Q: The target is a tRNA_anti-like protein from Burkholderia, with this sequence: MSEPALSVTASQLFAAYEKNEVAADQQYKGKSLLVSGTVQSIDKDAFDNIVIQLRTSNEFMPVHAYLASGNEAVAASLDKGQKVKWVCEGEGRLIGSPMLRECVPNA

The starting binder is a nanobody, numbered sequentially rather than by an antibody scheme: QLQLVESGGGLVQAGGSMRLSCAASRNISRFAVGWHRQAPGKQRELVAKILFDTTDYADSVKGRFTISRDNTKNTVYLQMNSLKVEDTAVYYCAAFDLVTQENYWGQGTQVTVSS

Predicted structure:
């Protein structure tokens, strides 16, 4: 699971999907990514899944980064506007927003 | 908007099996889905969930319960085996829209396990 990650910012990921979703999926979907971004919001769903939204050039289409299980303490310590760098797996785009799964802090 | 309707509950003897179904009013492929339960006088607790292609279970049901979904039929399932009296509860289907980040709940179905 810990393959060398491709570096990308949340803004770059968003821009790649806006430019050509087919090409972006080939480059990022299913890949290990070292994602840099600025926290827009920290949210939890009915199943205690934690999603961190990372800013892009479109405030209505942030990157949705779902944290891997066991990272609740990391999420609790985050603030809006904080810069983060995490290793995630690309999960494509849904309704304009790029999706990331299994995100863990890059120590 | 999403509507969820549970079915398949009822009375079953301890050691028995039961399958719950949750019919969604539209395609659920972009949702996280799962089941909660609430026994009388107790807090609602997570039973099982699916996020993307990953399943997870409460410790009390691991090895006995299996969650699955069929996106072509807009349906979520909970297969419950080796049922115990302590599994008696109202079981709720839930879904979370990964895009809009809204939670949706069904009305629940009663499962009663008799000794």
């Amino acid at each position: 699971m810990s393959e060398p990650a491709l570096s990308v910012t949340a803004s770059q990921l968003f821009a790649a999907y806006e430019k050509n979703e087919v090409a972006a999926d080939q480059q990022y979907k299913g890949k290990s990514l070292l994602v840099s971004g600025t926290v827009q919001s920290i949210d939890k769903d009915a199943f205690d899944n934690i999603v961190i939204q990372l800013r892009t050039s479109n405030e209505f289409m942030p990157v949705h980064a779902y944290l891997a299980s066991g990272n609740e303490a990391v999420a609790a310590s985050l603030d809006k506007g904080q810069k983060v760098k995490w290793v995630c797996e690309g999960e494509g785009r849904l309704i304009g927003s790029p999706m990331l799964r299994e995100c863990v802090p890059n120590a | 908007q999403l509507q969820l309707v549970e079915s398949g509950g009822g009375l079953v003897q301890a050691g028995g099996s039961m399958r719950l179904s949750c019919a969604a009013s539209r395609n659920i492929s972009r949702f996280a889905v799962g089941w909660h339960r609430q026994a009388p006088g107790k807090q609602r607790e997570l039973v099982a969930k699916i996020l993307f292609d990953t399943t997870d279970y409460a410790d009390s049901v691991k090895g006995r319960f299996t969650i699955s979904r069929d996106n072509t039929k807009n349906t979520v399932y909970l297969q419950m085996n080796s049922l115990k009296v302590e599994d008696t509860a109202v079981y709720y289907c839930a879904a979370f829209d990964l895009v809009t980040q809204e939670n949706y709940w069904g009305q629940g179905t009663q499962v009663t396990v008799s000794s």

Where do they meet?

A: On the target's strands and nearby loops. Binder A32, H36, K49, A94 and F96 surround target F47, while N103 and W105 lie against target A46. CDR2 covers target Y66 and R101, and binder R30 and V99 reach target L94. All structures and binding effects here are computed, with no experimental test.

Q: What does the first round, V99I/Q101I, do?

A: It is predicted to improve binding and becomes the reference, the design to beat. In CDR3, I99 stays against target L94 and I95, while I101 trades a hydrogen bond to target Q53 for contact with D43. Binder R30 also reaches target I95. Added nonpolar surface may help, but neither mutation is isolated.

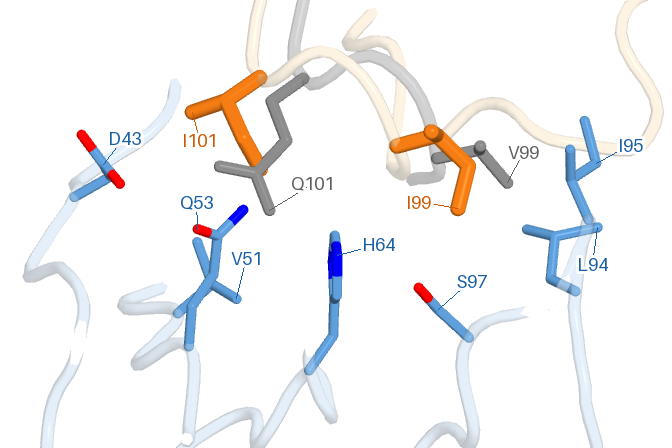
V99I/Q101I, with old side chains gray, new ones orange and target residues, including D43, Q53, L94 and I95, blue. Only one of the repeated predictions is pictured each time, with dashes for its possible hydrogen bonds; the discussion ignores those that don't recur across predictions.

Q: And A32W in CDR1?

A: It comes out far behind in the prediction. Alanine sits against target F47, whereas the tryptophan variant cannot be placed reliably. The bulky ring probably takes space that F47 needs.

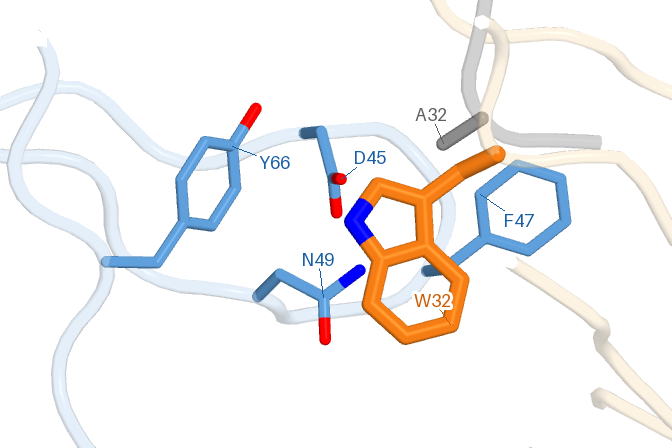
A32W beside target D45, F47, N49 and Y66.

Q: What about A95L/L98I in CDR3?

A: A predicted loss. Position 95 still only grazes target F47. I98 keeps the backbone hydrogen bond to target H64 and contact with Y66 and L94, adding M99. These contacts do not explain the decline.

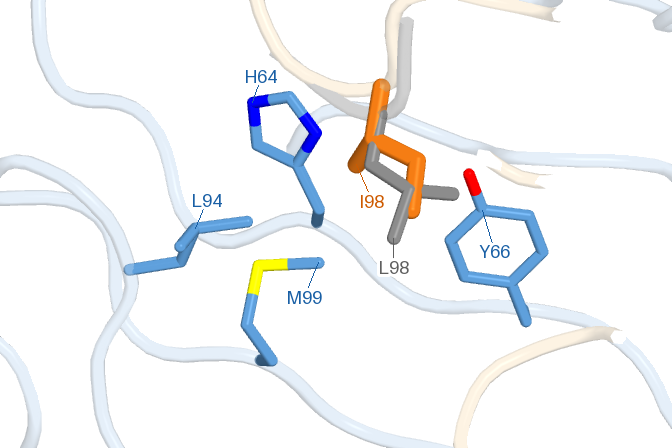
L98I among target H64, Y66, L94 and M99.

Q: How does D56E/N103D fare?

A: The prediction is about level, so neither mutation is kept. In CDR2, position 56 goes from no stable contact to a hydrogen bond with target S69. In CDR3, D103 bonds to the target's A46 backbone just as asparagine does.

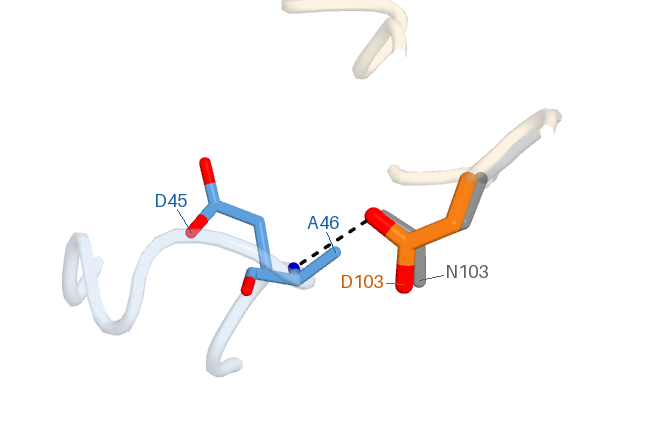
N103D beside target D45 and A46.

Q: And R30V/N103Y?

A: The modelled interface deteriorates sharply. In CDR1, the shorter V30 touches target L94 but loses I95. Y103 retains its contacts with target A46 and adds D45. Lost reach at 30 or extra bulk at 103 could be responsible.

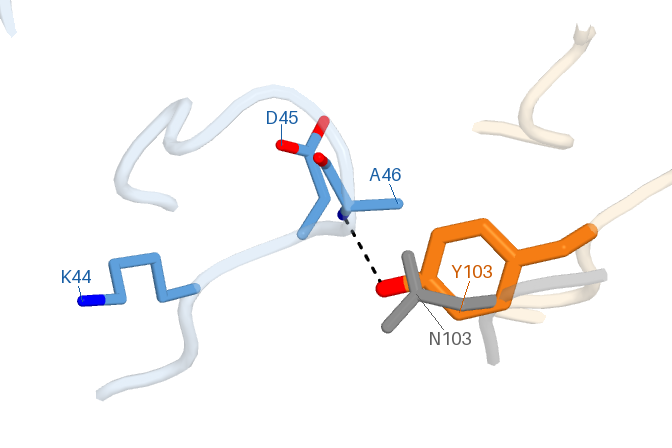
N103Y near target K44, D45 and A46.

Q: What happens with two tyrosines, F52Y/I99Y?

A: The pair is far inferior by the score. In CDR2, position 52 leaves target Y66, M99 and R101 for R93 and L94. Y99 exchanges packing against target L94 and I95 for hydrogen bonds to their backbones and S97. Binder K49 gains a salt bridge to target D45 but loses its bonds to F47 and N49. The new polar contacts apparently cannot replace the original fit.

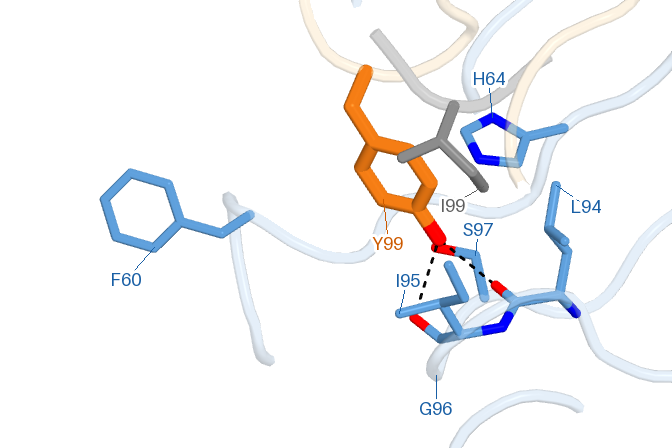
I99Y with target H64, L94, I95 and S97.

Q: What about I99L alone?

A: It is predicted to impair binding. Leucine keeps target I95 but loses L94, although binder N103 gains contact with target D45. Since leucine and isoleucine are the same size, shape seems to matter at this hydrophobic patch.

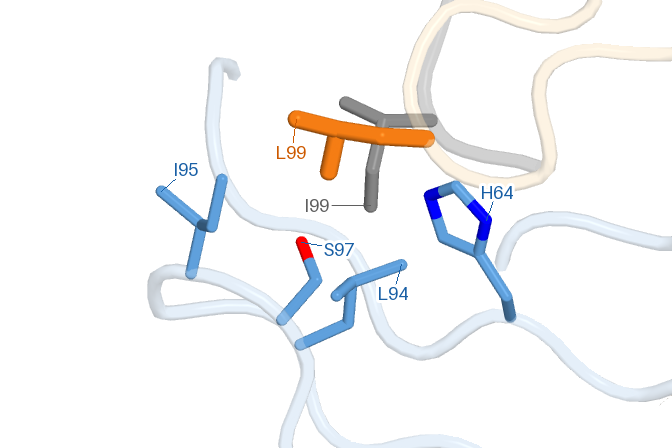
I99L near target H64, L94, I95 and S97.

Q: And V33L in CDR1?

A: The prediction hardly moves, and the reference stands. Either side chain only brushes target F47, which may explain the indifference.

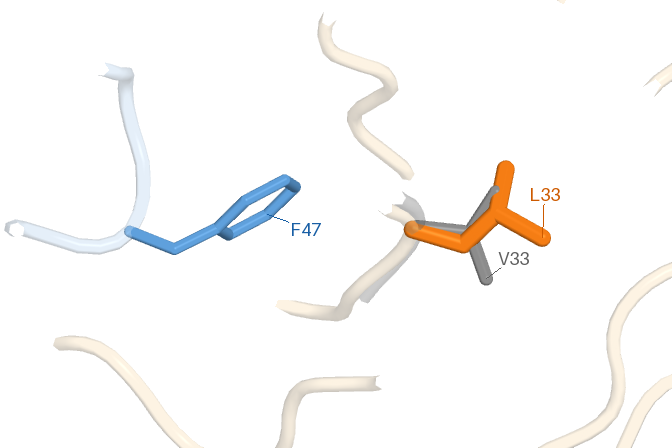
V33L with target F47.

Q: What does F96T do in CDR3?

A: It brings a large predicted gain and becomes the reference. Phenylalanine touches target D45, F47 and Y66, while threonine keeps only D45. However, binder I99 gains target M99 and takes over from L98 the backbone hydrogen bond to target H64, and binder I101 reaches D45. Removing the ring plausibly lets the loop settle more snugly.

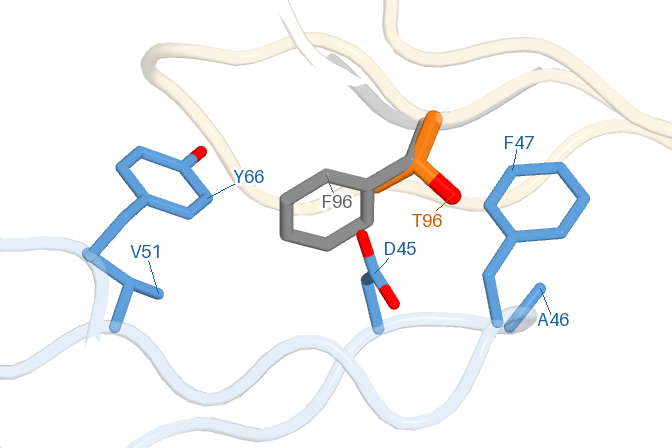
F96T among target D45, F47, V51 and Y66.

Q: And T96M at that same position?

A: It comes out behind in the prediction, so threonine stays. Methionine restores contact with target F47 and Y66, but binder I101 loses target D45. Again, bulk here seems to come at its neighbours' expense.

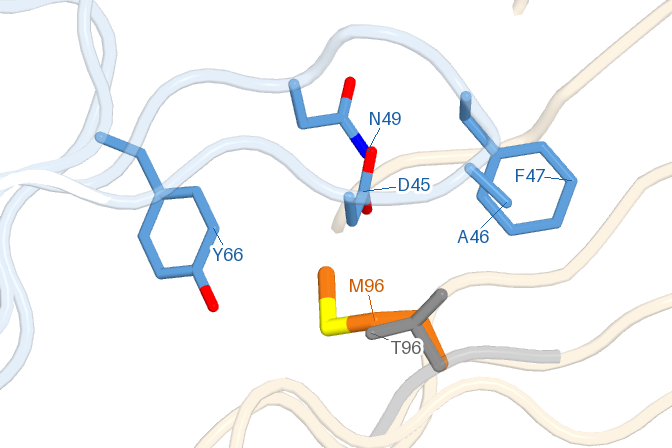
T96M beside target D45, F47 and Y66.

Q: How about R30K/G34A in CDR1?

A: It is inferior by the score. K30 keeps target L94 but loses I95. Alanine at 34 presses on target F47, which glycine scarcely meets, and binder T96 also gains F47. Meanwhile, binder H36 loses its bond to target A46, K49 its packing on F47, and F52 its contact with target M99. Crowding around F47 is plausible, though either mutation could be responsible.

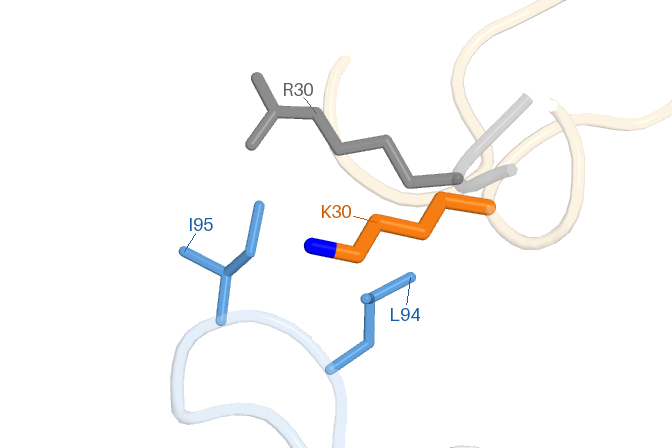
R30K beside target L94 and I95.

Q: What does N103D do by itself?

A: Predicted binding is essentially unchanged, and the reference keeps asparagine. Both residues rest against target A46 and hydrogen-bond to its backbone, so the negative charge appears tolerated.

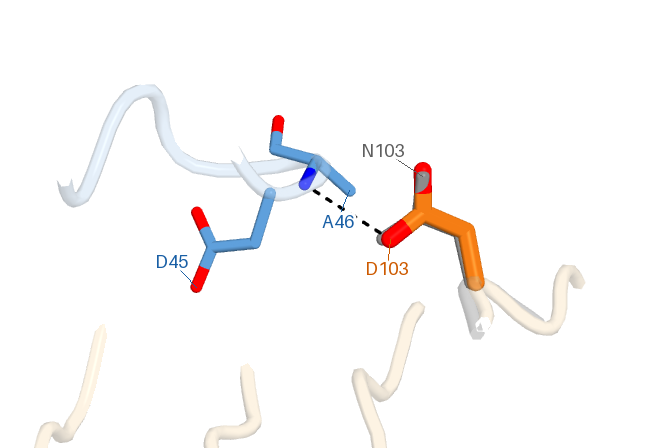
N103D with target D45 and A46.

Q: And G34R/F52V?

A: A large predicted loss. In the reference, G34 lies at the edge of target F47, and F52 spans target Y66, E91, M99 and R101. The variant has no dependable placement. Arginine may crowd F47, and valine may be too small to replace the ring, but their effects cannot be separated.

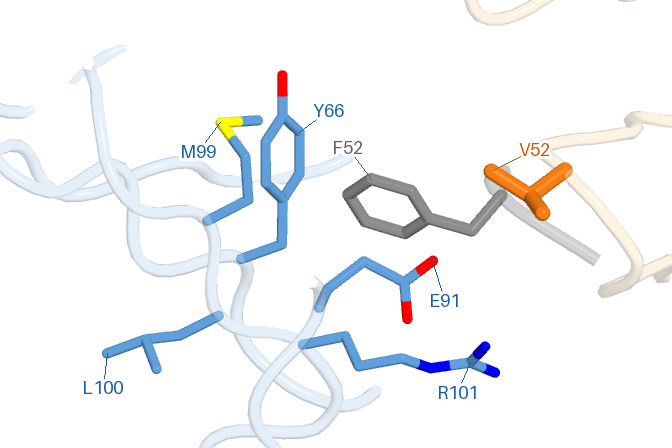
F52V laid onto the earlier design's pose, with target Y66, E91, M99 and R101.

Q: What about K49D/N103D?

A: It is predicted to impair binding severely. The binder shifts, and both positions lose stable contact, including the hydrogen bonds from CDR2's K49 to target F47 and N49. Binder D53 and T54 also lose their bonds to target R101. Since N103D alone is neutral, K49D is the likely cause: aspartate is shorter and cannot donate lysine's hydrogen bonds.

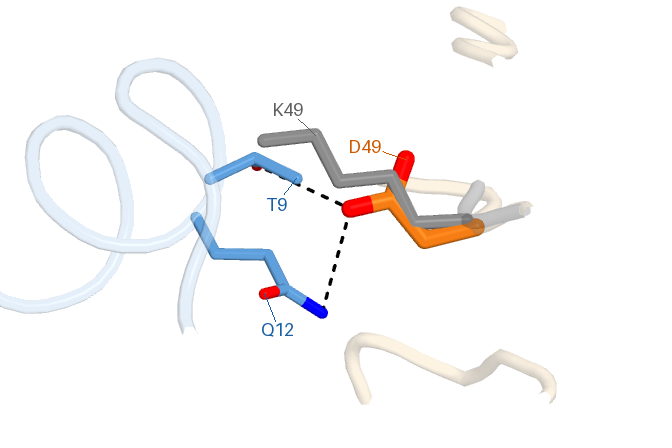
K49D, with the old binder laid onto the new pose, near target T9 and Q12.

Q: How does L51K/I99T compare?

A: The modelled interface deteriorates greatly. In CDR2, K51 keeps target Y66 but loses N49. T99 retains target L94 and I95 and its backbone bond to H64, but stops packing against H64 and M99. Binder D53's salt bridge to target R101 and L98's packing on Y66 also vanish. Both mutations add polarity where nonpolar packing may be preferred.

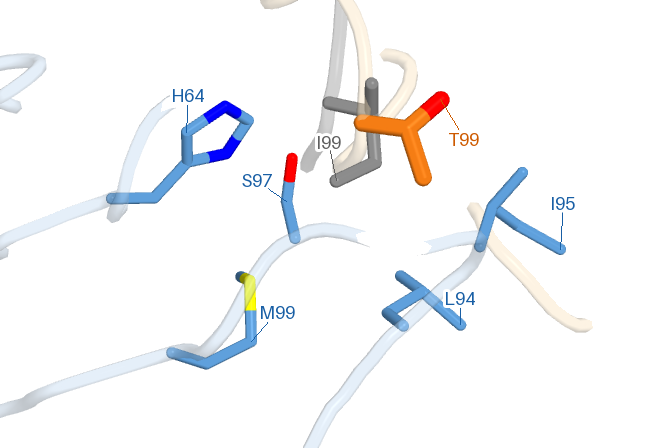
I99T among target H64, L94, I95 and M99.

Q: And T96S/D97H in CDR3?

A: It is superior by the score and becomes the reference. Serine keeps target D45, adds F47 and hydrogen-bonds to the A46 backbone. H97 skims target Y66 and I95, where aspartate has no lasting contact. The new bond is a plausible contributor, but neither mutation is tested alone.

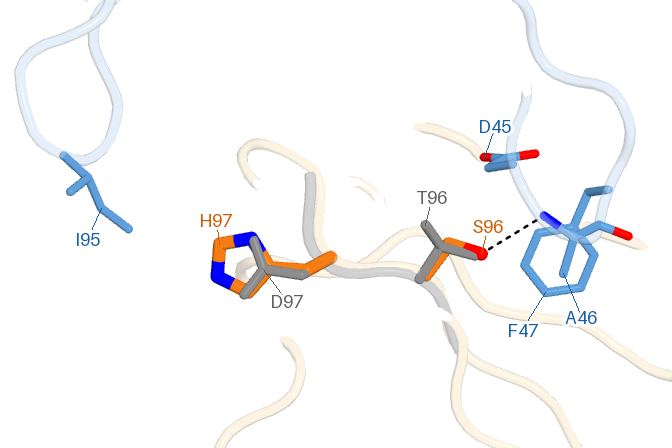
T96S/D97H with target D45, A46, F47 and I95.

Q: Which design is best overall?

A: The one carrying F96S/D97H/V99I/Q101I, all in CDR3. It comes out far ahead of the start in the prediction, with a confidently modelled interface: QLQLVESGGGLVQAGGSMRLSCAASRNISRFAVGWHRQAPGKQRELVAKILFDTTDYADSVKGRFTISRDNTKNTVYLQMNSLKVEDTAVYYCAASHLITIENYWGQGTQVTVSS

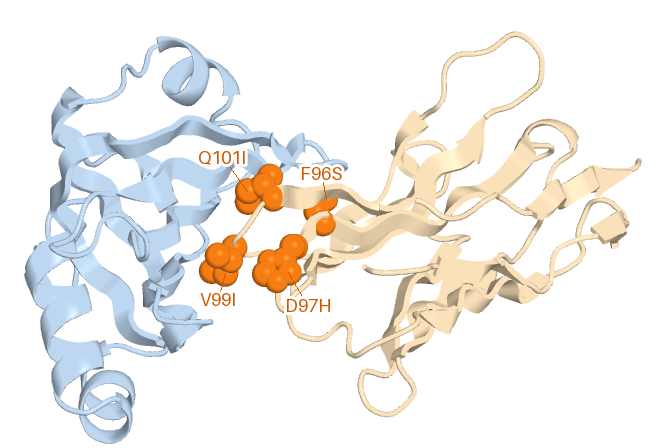
The final complex, with the target pale blue, the binder pale orange and side chains that differ from the start as orange spheres.

Q: What does this target want from a binder?

A: The predictions favor an uncrowded pocket for target F47, with small binder residues at 32 and 96, and perhaps glycine at 34. Threonine or serine suits 96, while binder H36, K49 and N103 or D103 bond to the target's A46 and F47 backbone.

They also favor nonpolar packing across the strands and the target's L94 and I95 patch, supplied by binder L51, F52, L98, I99 and I101, with the long R30 alongside. Binder D53 and T54 provide polar partners for target R101. Single mutations support the preferences at 32, 96 and 99, while most others rest on paired mutations or contacts alone.

The predictions disfavor bulk around target F47, an acid at binder 49, leucine at 99 and probably polar replacements in the nonpolar set. More contacts at one residue need not help, because a smaller side chain may let the whole loop fit better.